The starting design was a nanobody of 113 residues, modelled with all three of its binding loops, the CDRs, resting against a RidA family protein from Agromyces tardus.

The target sequence: MGGQVPSPVGFPGDATVRRIADVTITIDTASVDEGGRFVHADDAVAQLCLALVRLEAELTARGLGLSDVVRMRVLAVDPNEAAELADLALERFQPIGAAPEIRCLHVGRMTSPGMLVALSADVTDTTLDREPDESDHEPKD

The starting nanobody: QVQLQESGGGLVQAGGSLRLSCAASGNIRLYDFLGWYRQAPGKEREFVAAISNKGSTNYADSVKGRFTISRDNAKNTVYLQMNSLKPEDTAVYYCASIVANYWGQGTQVTVSS

The predicted pose of the binder on its target:
């Protein structure tokens, strides 16, 4: 009874547990050009804009779009700009009728001098439901 | 509301130049980062150039050195000077508020061989 392994009899839930496939991926973007160089130092709005452009480009390369973003974190070093940056990010989604959850998170520092904002987006990747050949295994249930 | 109106498109021979304009009206905050995208028939829309209200610019690699974006904040207008045009630059060019995802109606640029 006491110090036994906590594998008690009766995980009734495990016997009946339905698996739910998680097709969510995370895409992180920042204000970098096509060569990977940080640009727009000290300009938070420009950095946010380019990070959004790069997010959309990455989604497009995967056959996805901004409508597939379910959640986004706006990482910002200046808490006084946080609300405006989150509002600007949200306005990117309004014309397509999307409503991802958007939060702005304060961070103490970024990877490059003059970097003020970065994005982390959780995306439903519906292309993982495609079966290109027999070697892929679909999630059960 | 925000309105973006493009102008300056047209037909030009390869090697020629065009200047596109984008006049913006409405809330000035939404014009903090303006830019241009283009879409050729049957292709995905692609980024061309953008400029912040502080004058910081960014270009697609395919247009660097040939295109110049600029802005006149007093007129809320953004310009795209396109030099050394090539047939692959043929597309509908859209002005956009990059952050707010507001788009103009587009202006056709056609570059003949």

The site consisted of two helices and a neighbouring loop. With each chain numbered sequentially, the binder's CDR1 placed Asp32 and Phe33 on the target helix bearing Val45, Ala46 and Cys49, while its Arg29 formed a salt bridge with Glu91 on the other helix. CDR2 met the target loop at His40 and Asp43, and CDR3 lay against Cys49, Leu88 and Arg92. All structures and all shifts in binding were computed, and none was checked by experiment. Each variant was built from the best design so far, the parent sequence, and compared with it.

The first variant changed Ile98 to Phe in CDR3 and was predicted to be advantageous. Isoleucine had only grazed the target's Cys49, Val53 and Arg92. The larger ring settled against Cys49, which the binder's Val99 gave up, so the benefit may have come from better filling of that space. This variant became the parent sequence.

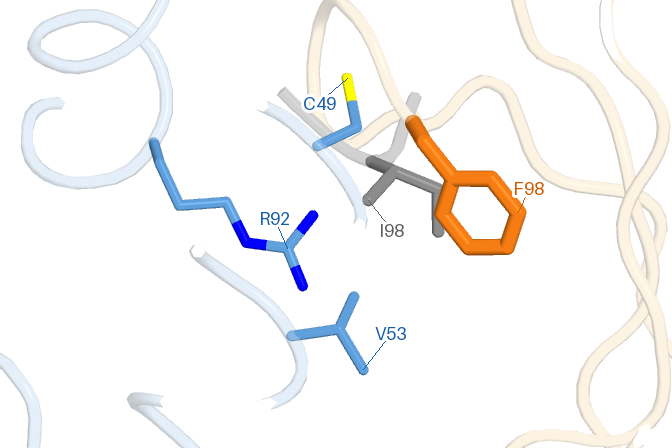
Ile98 to Phe beside target Cys49, Val53 and Arg92, with the old side chain gray, the new one orange and target residues blue. These views use one predicted model apiece and draw its polar contacts as dashes; a bond that most other predictions lack is treated as absent in the text.

Next came Leu30 to Ser, Asn58 to Tyr and Phe98 to Leu, one mutation in each CDR, and the result was less likely to bind, by the model. Asn58 had been hydrogen bonded to the target's His40 and Phe98 had rested on Cys49, while Leu30 had no lasting partner. The variant could not be placed reliably, and no single mutation could be blamed.

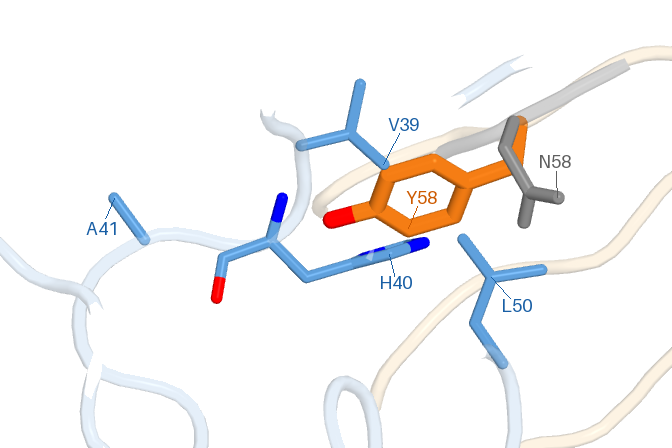
Asn58 to Tyr, overlaid on the earlier pose, near target Val39, His40 and Leu50.

Phe33 to Val, Asn58 to Gln and Phe98 to Arg, again spanning the CDRs, were together expected to enhance affinity greatly. The smaller Val33 kept the target's Ala46 and Cys49 but let go of His40, which the ring touched in the parent sequence. Gln58 also left His40, reaching Asp33, Val39 and Leu50 instead. Arg98 lay across both Cys49 and Val53, a reminder that arginine has a long hydrocarbon stem beneath its charged tip. The credit could not be divided here, and all three mutations were carried forward.

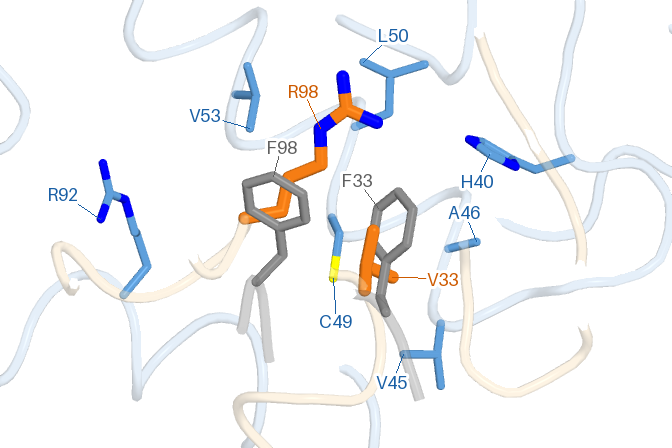
Phe33 to Val and Phe98 to Arg, with target His40, Ala46, Cys49 and Val53.

Changing Arg29 to Met in CDR1 was predicted to be damaging. Arginine had leaned on the target's Leu88 and paired with Glu91, whereas methionine found no stable contact. Methionine is also long and flexible, so the missing positive charge was the likely cause.

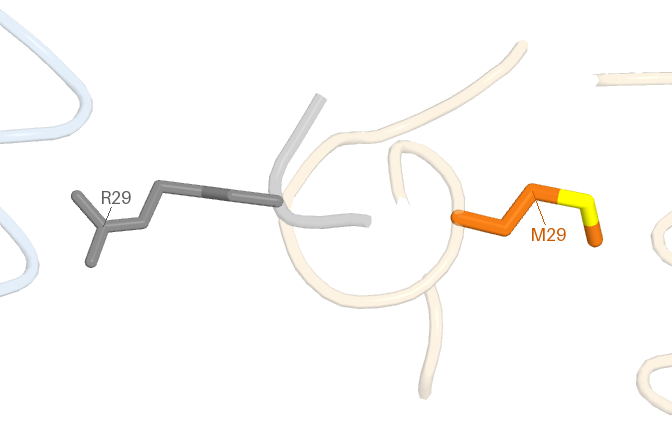
Arg29 to Met, with the old binder overlaid on the new pose and no target residue near enough to draw.

Returning Arg98 to Ile made the nanobody far less likely to bind, by the model. Arginine's contacts with the target's Cys49 and Val53 gave way to a complex with no dependable arrangement. As a lone mutation, this showed that Arg98 itself mattered in the new parent sequence.

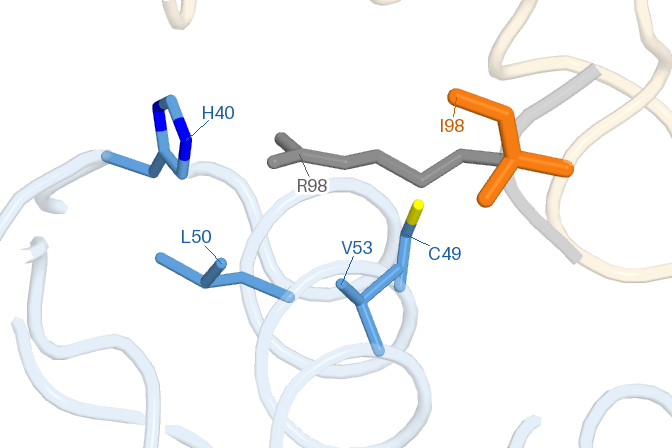
Arg98 to Ile among target His40, Cys49, Leu50 and Val53.

At the same position, Arg98 to Asn was expected to reduce affinity. The residue gained a backbone hydrogen bond with the target's Arg92 but lost Cys49 and Val53. Asparagine was probably too short to cover that patch of helix, and the new bond did not appear to compensate.

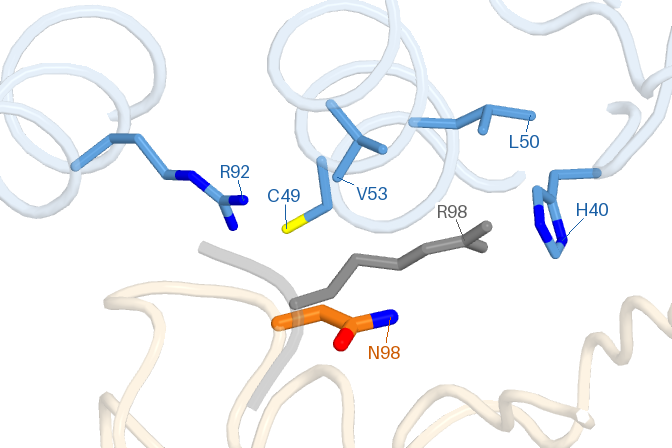
Arg98 to Asn, shown with target Cys49, Val53 and Arg92.

In CDR2, Ser52 to Thr was predicted to be severely damaging. Serine had made a hydrogen bond to the target's Asp43, and with threonine the binder's placement became uncertain. Threonine keeps the hydroxyl and adds only a methyl group, which suggested very little spare room at this position.

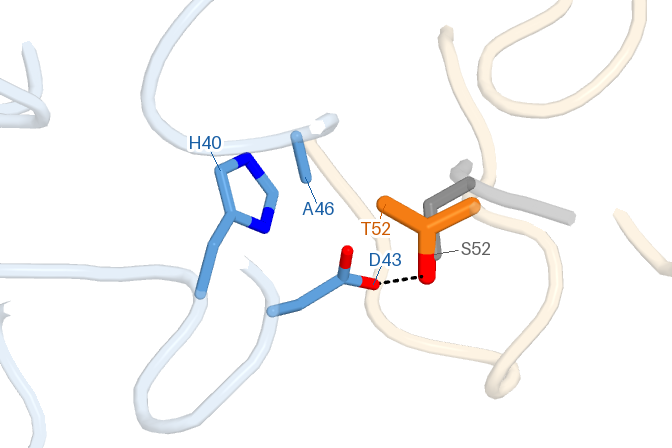
Ser52 to Thr near target His40, Asp43 and Ala46.

A variant combining Ser56 to Arg in CDR2 with Val99 to Trp and Asn101 to Trp in CDR3 was much less likely to bind, by the model. Ser56 had hydrogen bonded to the target's His40, Val99 had nestled among Cys49, Leu88 and Arg92, and Asn101 had just brushed Arg92. No trustworthy complex emerged. All three replacements were much larger, so crowding was plausible, though its source could not be identified.

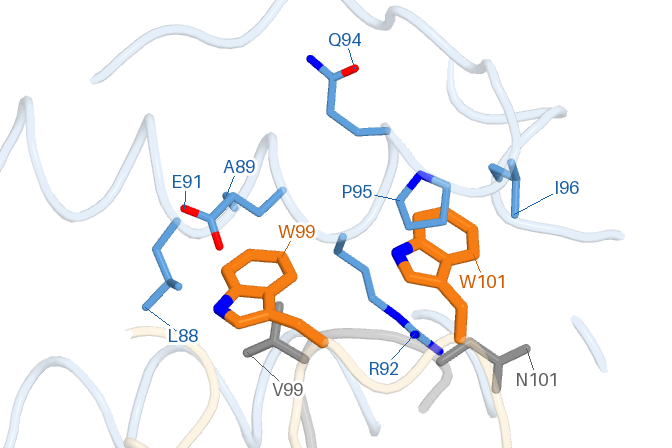
Val99 to Trp and Asn101 to Trp, overlaid on the earlier pose, by target Leu88, Glu91, Arg92 and Pro95.

Asp32 to Ile, Lys54 to Arg and Arg98 to Glu were jointly expected to reduce affinity. In CDR1, Ile32 kept the target's Val45 and added Leu88, which the binder's Arg29 released. In CDR2, Arg54 touched Asp43 as lysine had. Glu98 held Cys49 and made a backbone hydrogen bond with Arg92, but lost Val53. With such mixed changes, a helpful mutation could have been hidden by a harmful one.

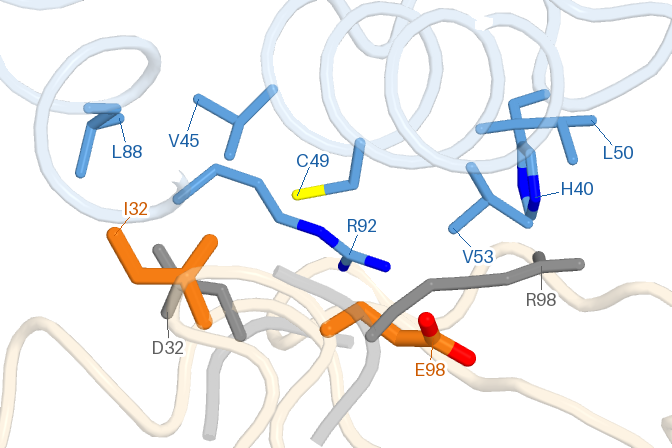
Arg98 to Glu and Asp32 to Ile, with target Val45, Cys49, Val53, Leu88 and Arg92.

For Asp32 to Met, Val99 to Trp and Ala100 to Glu, the prediction was a large reduction in affinity. Trp99 spread across both target helices, from Cys49, Leu52 and Val53 to Glu91 and Arg92, but left Leu88. Met32 lost Val45, and Glu100 lacked even alanine's faint contact with Arg92. The whole binder shifted, parting Arg29 from Leu88 and Val33 from Ala46, and breaking the hydrogen bond from Ser56 to His40. The bulky ring may have won its contacts at the expense of the wider fit.

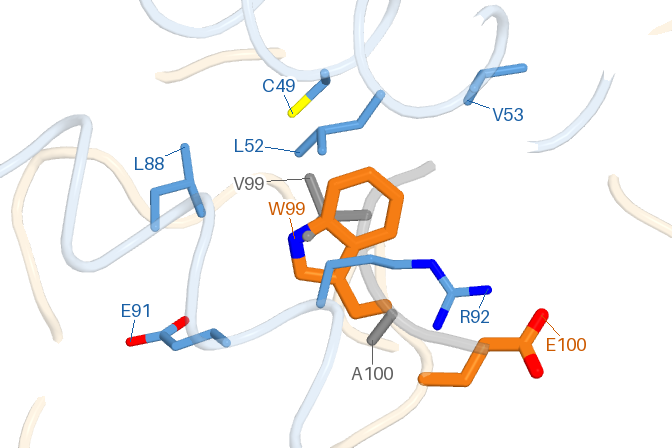
Val99 to Trp and Ala100 to Glu beside target Cys49, Leu52, Val53, Glu91 and Arg92.

Arg98 to Val was predicted to be highly damaging. The model could not settle on how this variant sat. Valine is short and, like isoleucine, branches next to the backbone, so it presumably could not copy arginine's reach across the target's Cys49 and Val53.

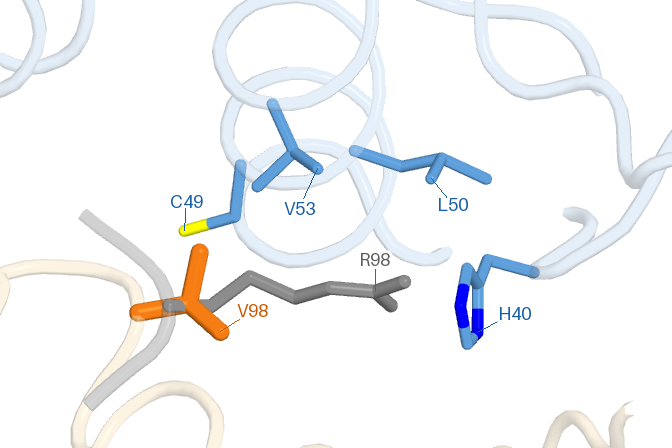
Arg98 to Val, overlaid on the earlier pose, near target Cys49, Leu50 and Val53.

With Ser52 changed to Pro, binding became far less likely, by the model. Proline had no hydroxyl to offer the target's Asp43, and no convincing complex was found. Its ring also restricts the backbone and may have distorted CDR2. Taken with the threonine result, this pointed to a need for serine's particular size and shape.

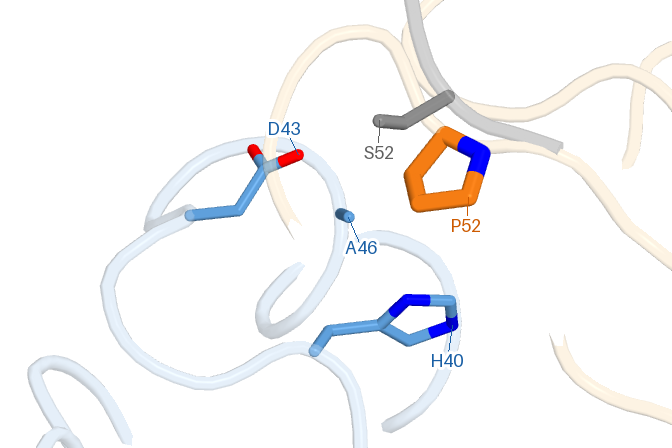
Ser52 to Pro, overlaid on the earlier pose, with target His40, Asp43 and Ala46.

Further along CDR2, Ser56 to Asn was expected to reduce affinity sharply. Serine had sat against the target's His40 and hydrogen bonded to it, while the variant had no well-defined placement. Asparagine can form hydrogen bonds too, but its larger amide may not have suited the spacing.

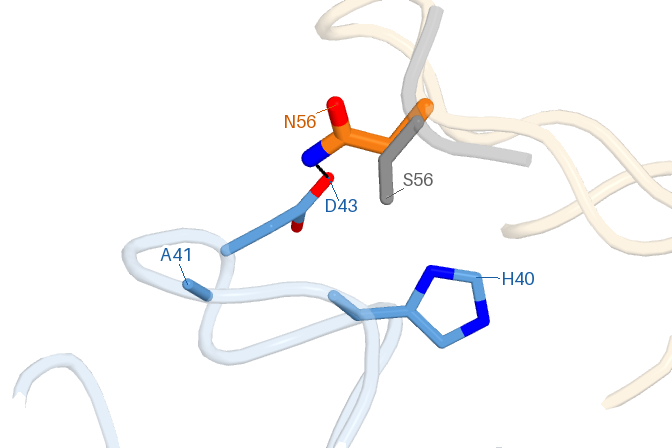
Ser56 to Asn beside target His40, Ala41 and Asp43.

Leu30 to His in CDR1 was predicted to be tolerated, with little change either way. Leucine had only skimmed the target's Glu91, and histidine made no persistent contact. Nearby, the binder's Tyr31 took over Leu88 from Arg29 and hydrogen bonded to Glu91, while Ser56 picked up Asp43. These rearrangements brought no clear benefit, and the parent sequence was kept.

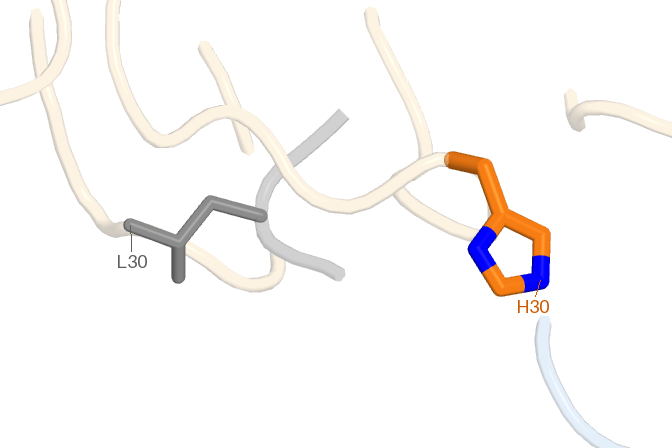
Leu30 to His, with the old binder overlaid on the new pose and no target residue within drawing range.

Changing Val99 to Thr in CDR3 left the nanobody about as likely to bind, by the model. Threonine kept the target's Cys49 but lost Leu88 and Arg92, including a backbone hydrogen bond to the latter. The contacts did not explain so mild an outcome, although the similar shapes of the two side chains might. Valine stayed in the parent sequence.

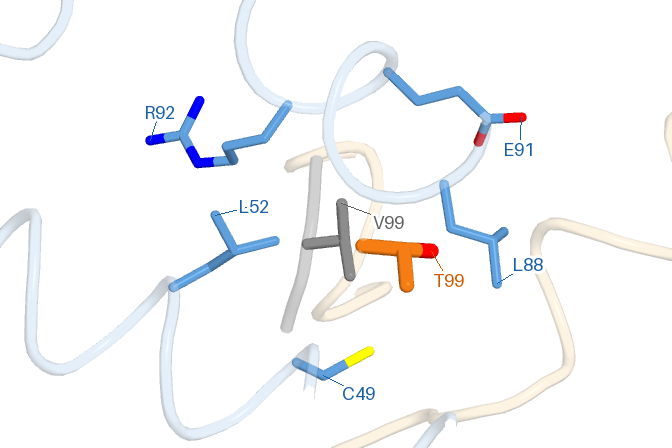
Val99 to Thr among target Cys49, Leu88, Glu91 and Arg92.

Arg98 to Leu was expected to reduce affinity by a wide margin. Leucine retained the target's Val53 and gained a backbone hydrogen bond with Arg92, but no longer met Cys49. Since isoleucine, valine and leucine all fared worse than asparagine, a polar end seemed to matter here as well as length.

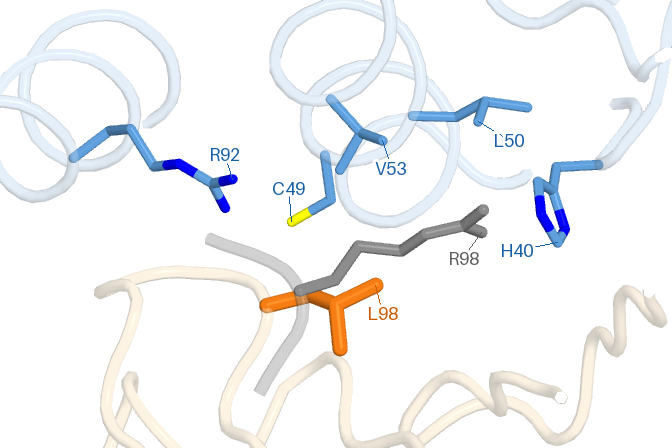
Arg98 to Leu next to target Cys49, Val53 and Arg92.

The mutation of Ser56 to Pro was predicted to be very damaging. It removed the hydroxyl facing the target's His40 and left the binder's position unresolved. A stiffer backbone may have contributed, but the similar result with asparagine suggested that serine's close fit was what counted.

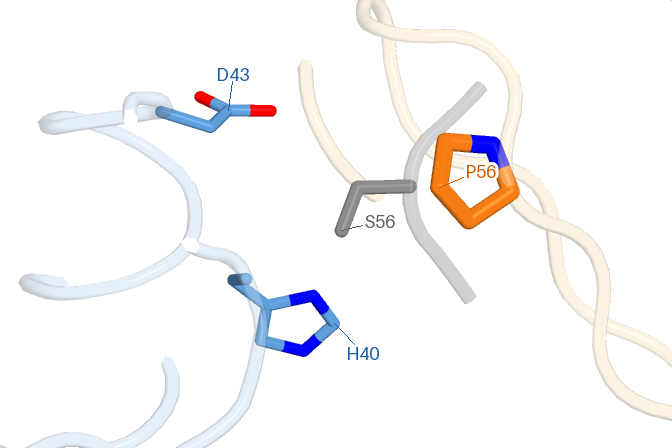
Ser56 to Pro with target His40 and Asp43.

In CDR1, Asp32 to Leu was predicted to be strongly advantageous. Aspartate had touched only the target's Val45, whereas leucine bridged Val45 and Leu88, hydrophobic residues on separate helices. The binder's Arg29 also gained a salt bridge with Asp87. Leucine probably suited this greasy patch while removing a negative charge from the vicinity of the target's Asp87 and Glu91. Isoleucine had reached the same patch earlier, but both it and methionine had arrived with other mutations that may have masked any benefit. Leu32 was kept.

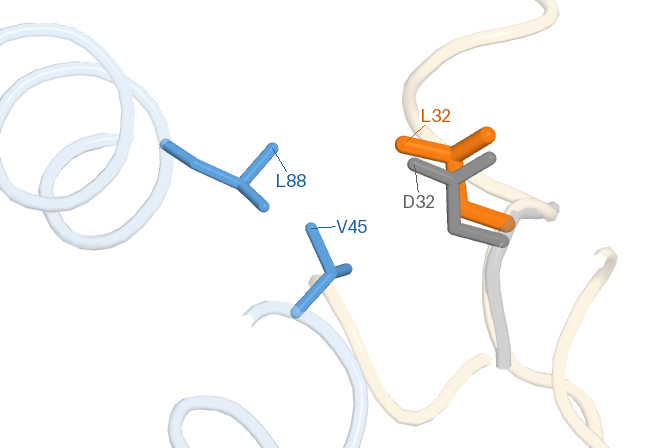
Asp32 to Leu beside target Val45 and Leu88.

That variant was the best overall. It differed from the start by Asp32 to Leu, Phe33 to Val, Asn58 to Gln and Ile98 to Arg, and it was predicted to be far more likely to bind, with a confidently modelled interface.

The final sequence: QVQLQESGGGLVQAGGSLRLSCAASGNIRLYLVLGWYRQAPGKEREFVAAISNKGSTQYADSVKGRFTISRDNAKNTVYLQMNSLKPEDTAVYYCASRVANYWGQGTQVTVSS

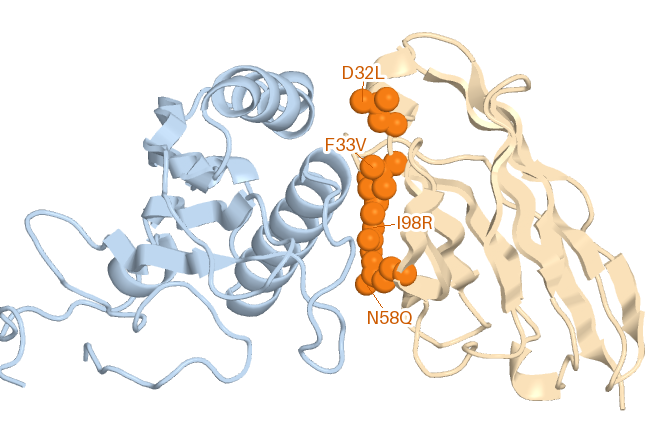
The whole final complex, with the target pale blue, the binder pale orange and side chains that differ from the start as orange spheres.

The predictions favored a binder that covered the hydrophobic surface of the two helices and met the polar residues around it. In CDR1, that meant leucine at position 32 over the target's Val45 and Leu88, and positively charged Arg29 facing Asp87 and Glu91. In CDR3, it meant a long side chain with a polar tip at position 98, where arginine finished against Val53 with a backbone hydrogen bond to Arg92, and a compact valine or threonine at position 99 by Cys49. In CDR2, small serines at positions 52 and 56 supplied the hydrogen bonds to Asp43 and His40. The binder's Val33 and Gln58 fitted this arrangement but were never tested alone, and position 30 accepted histidine.

The changes to avoid, by these predictions, were removing the charge at position 29, replacing either serine even conservatively, and swapping Arg98 for a branched hydrophobic residue. Tryptophan at position 99 also looked unfavorable, though it appeared only alongside other mutations.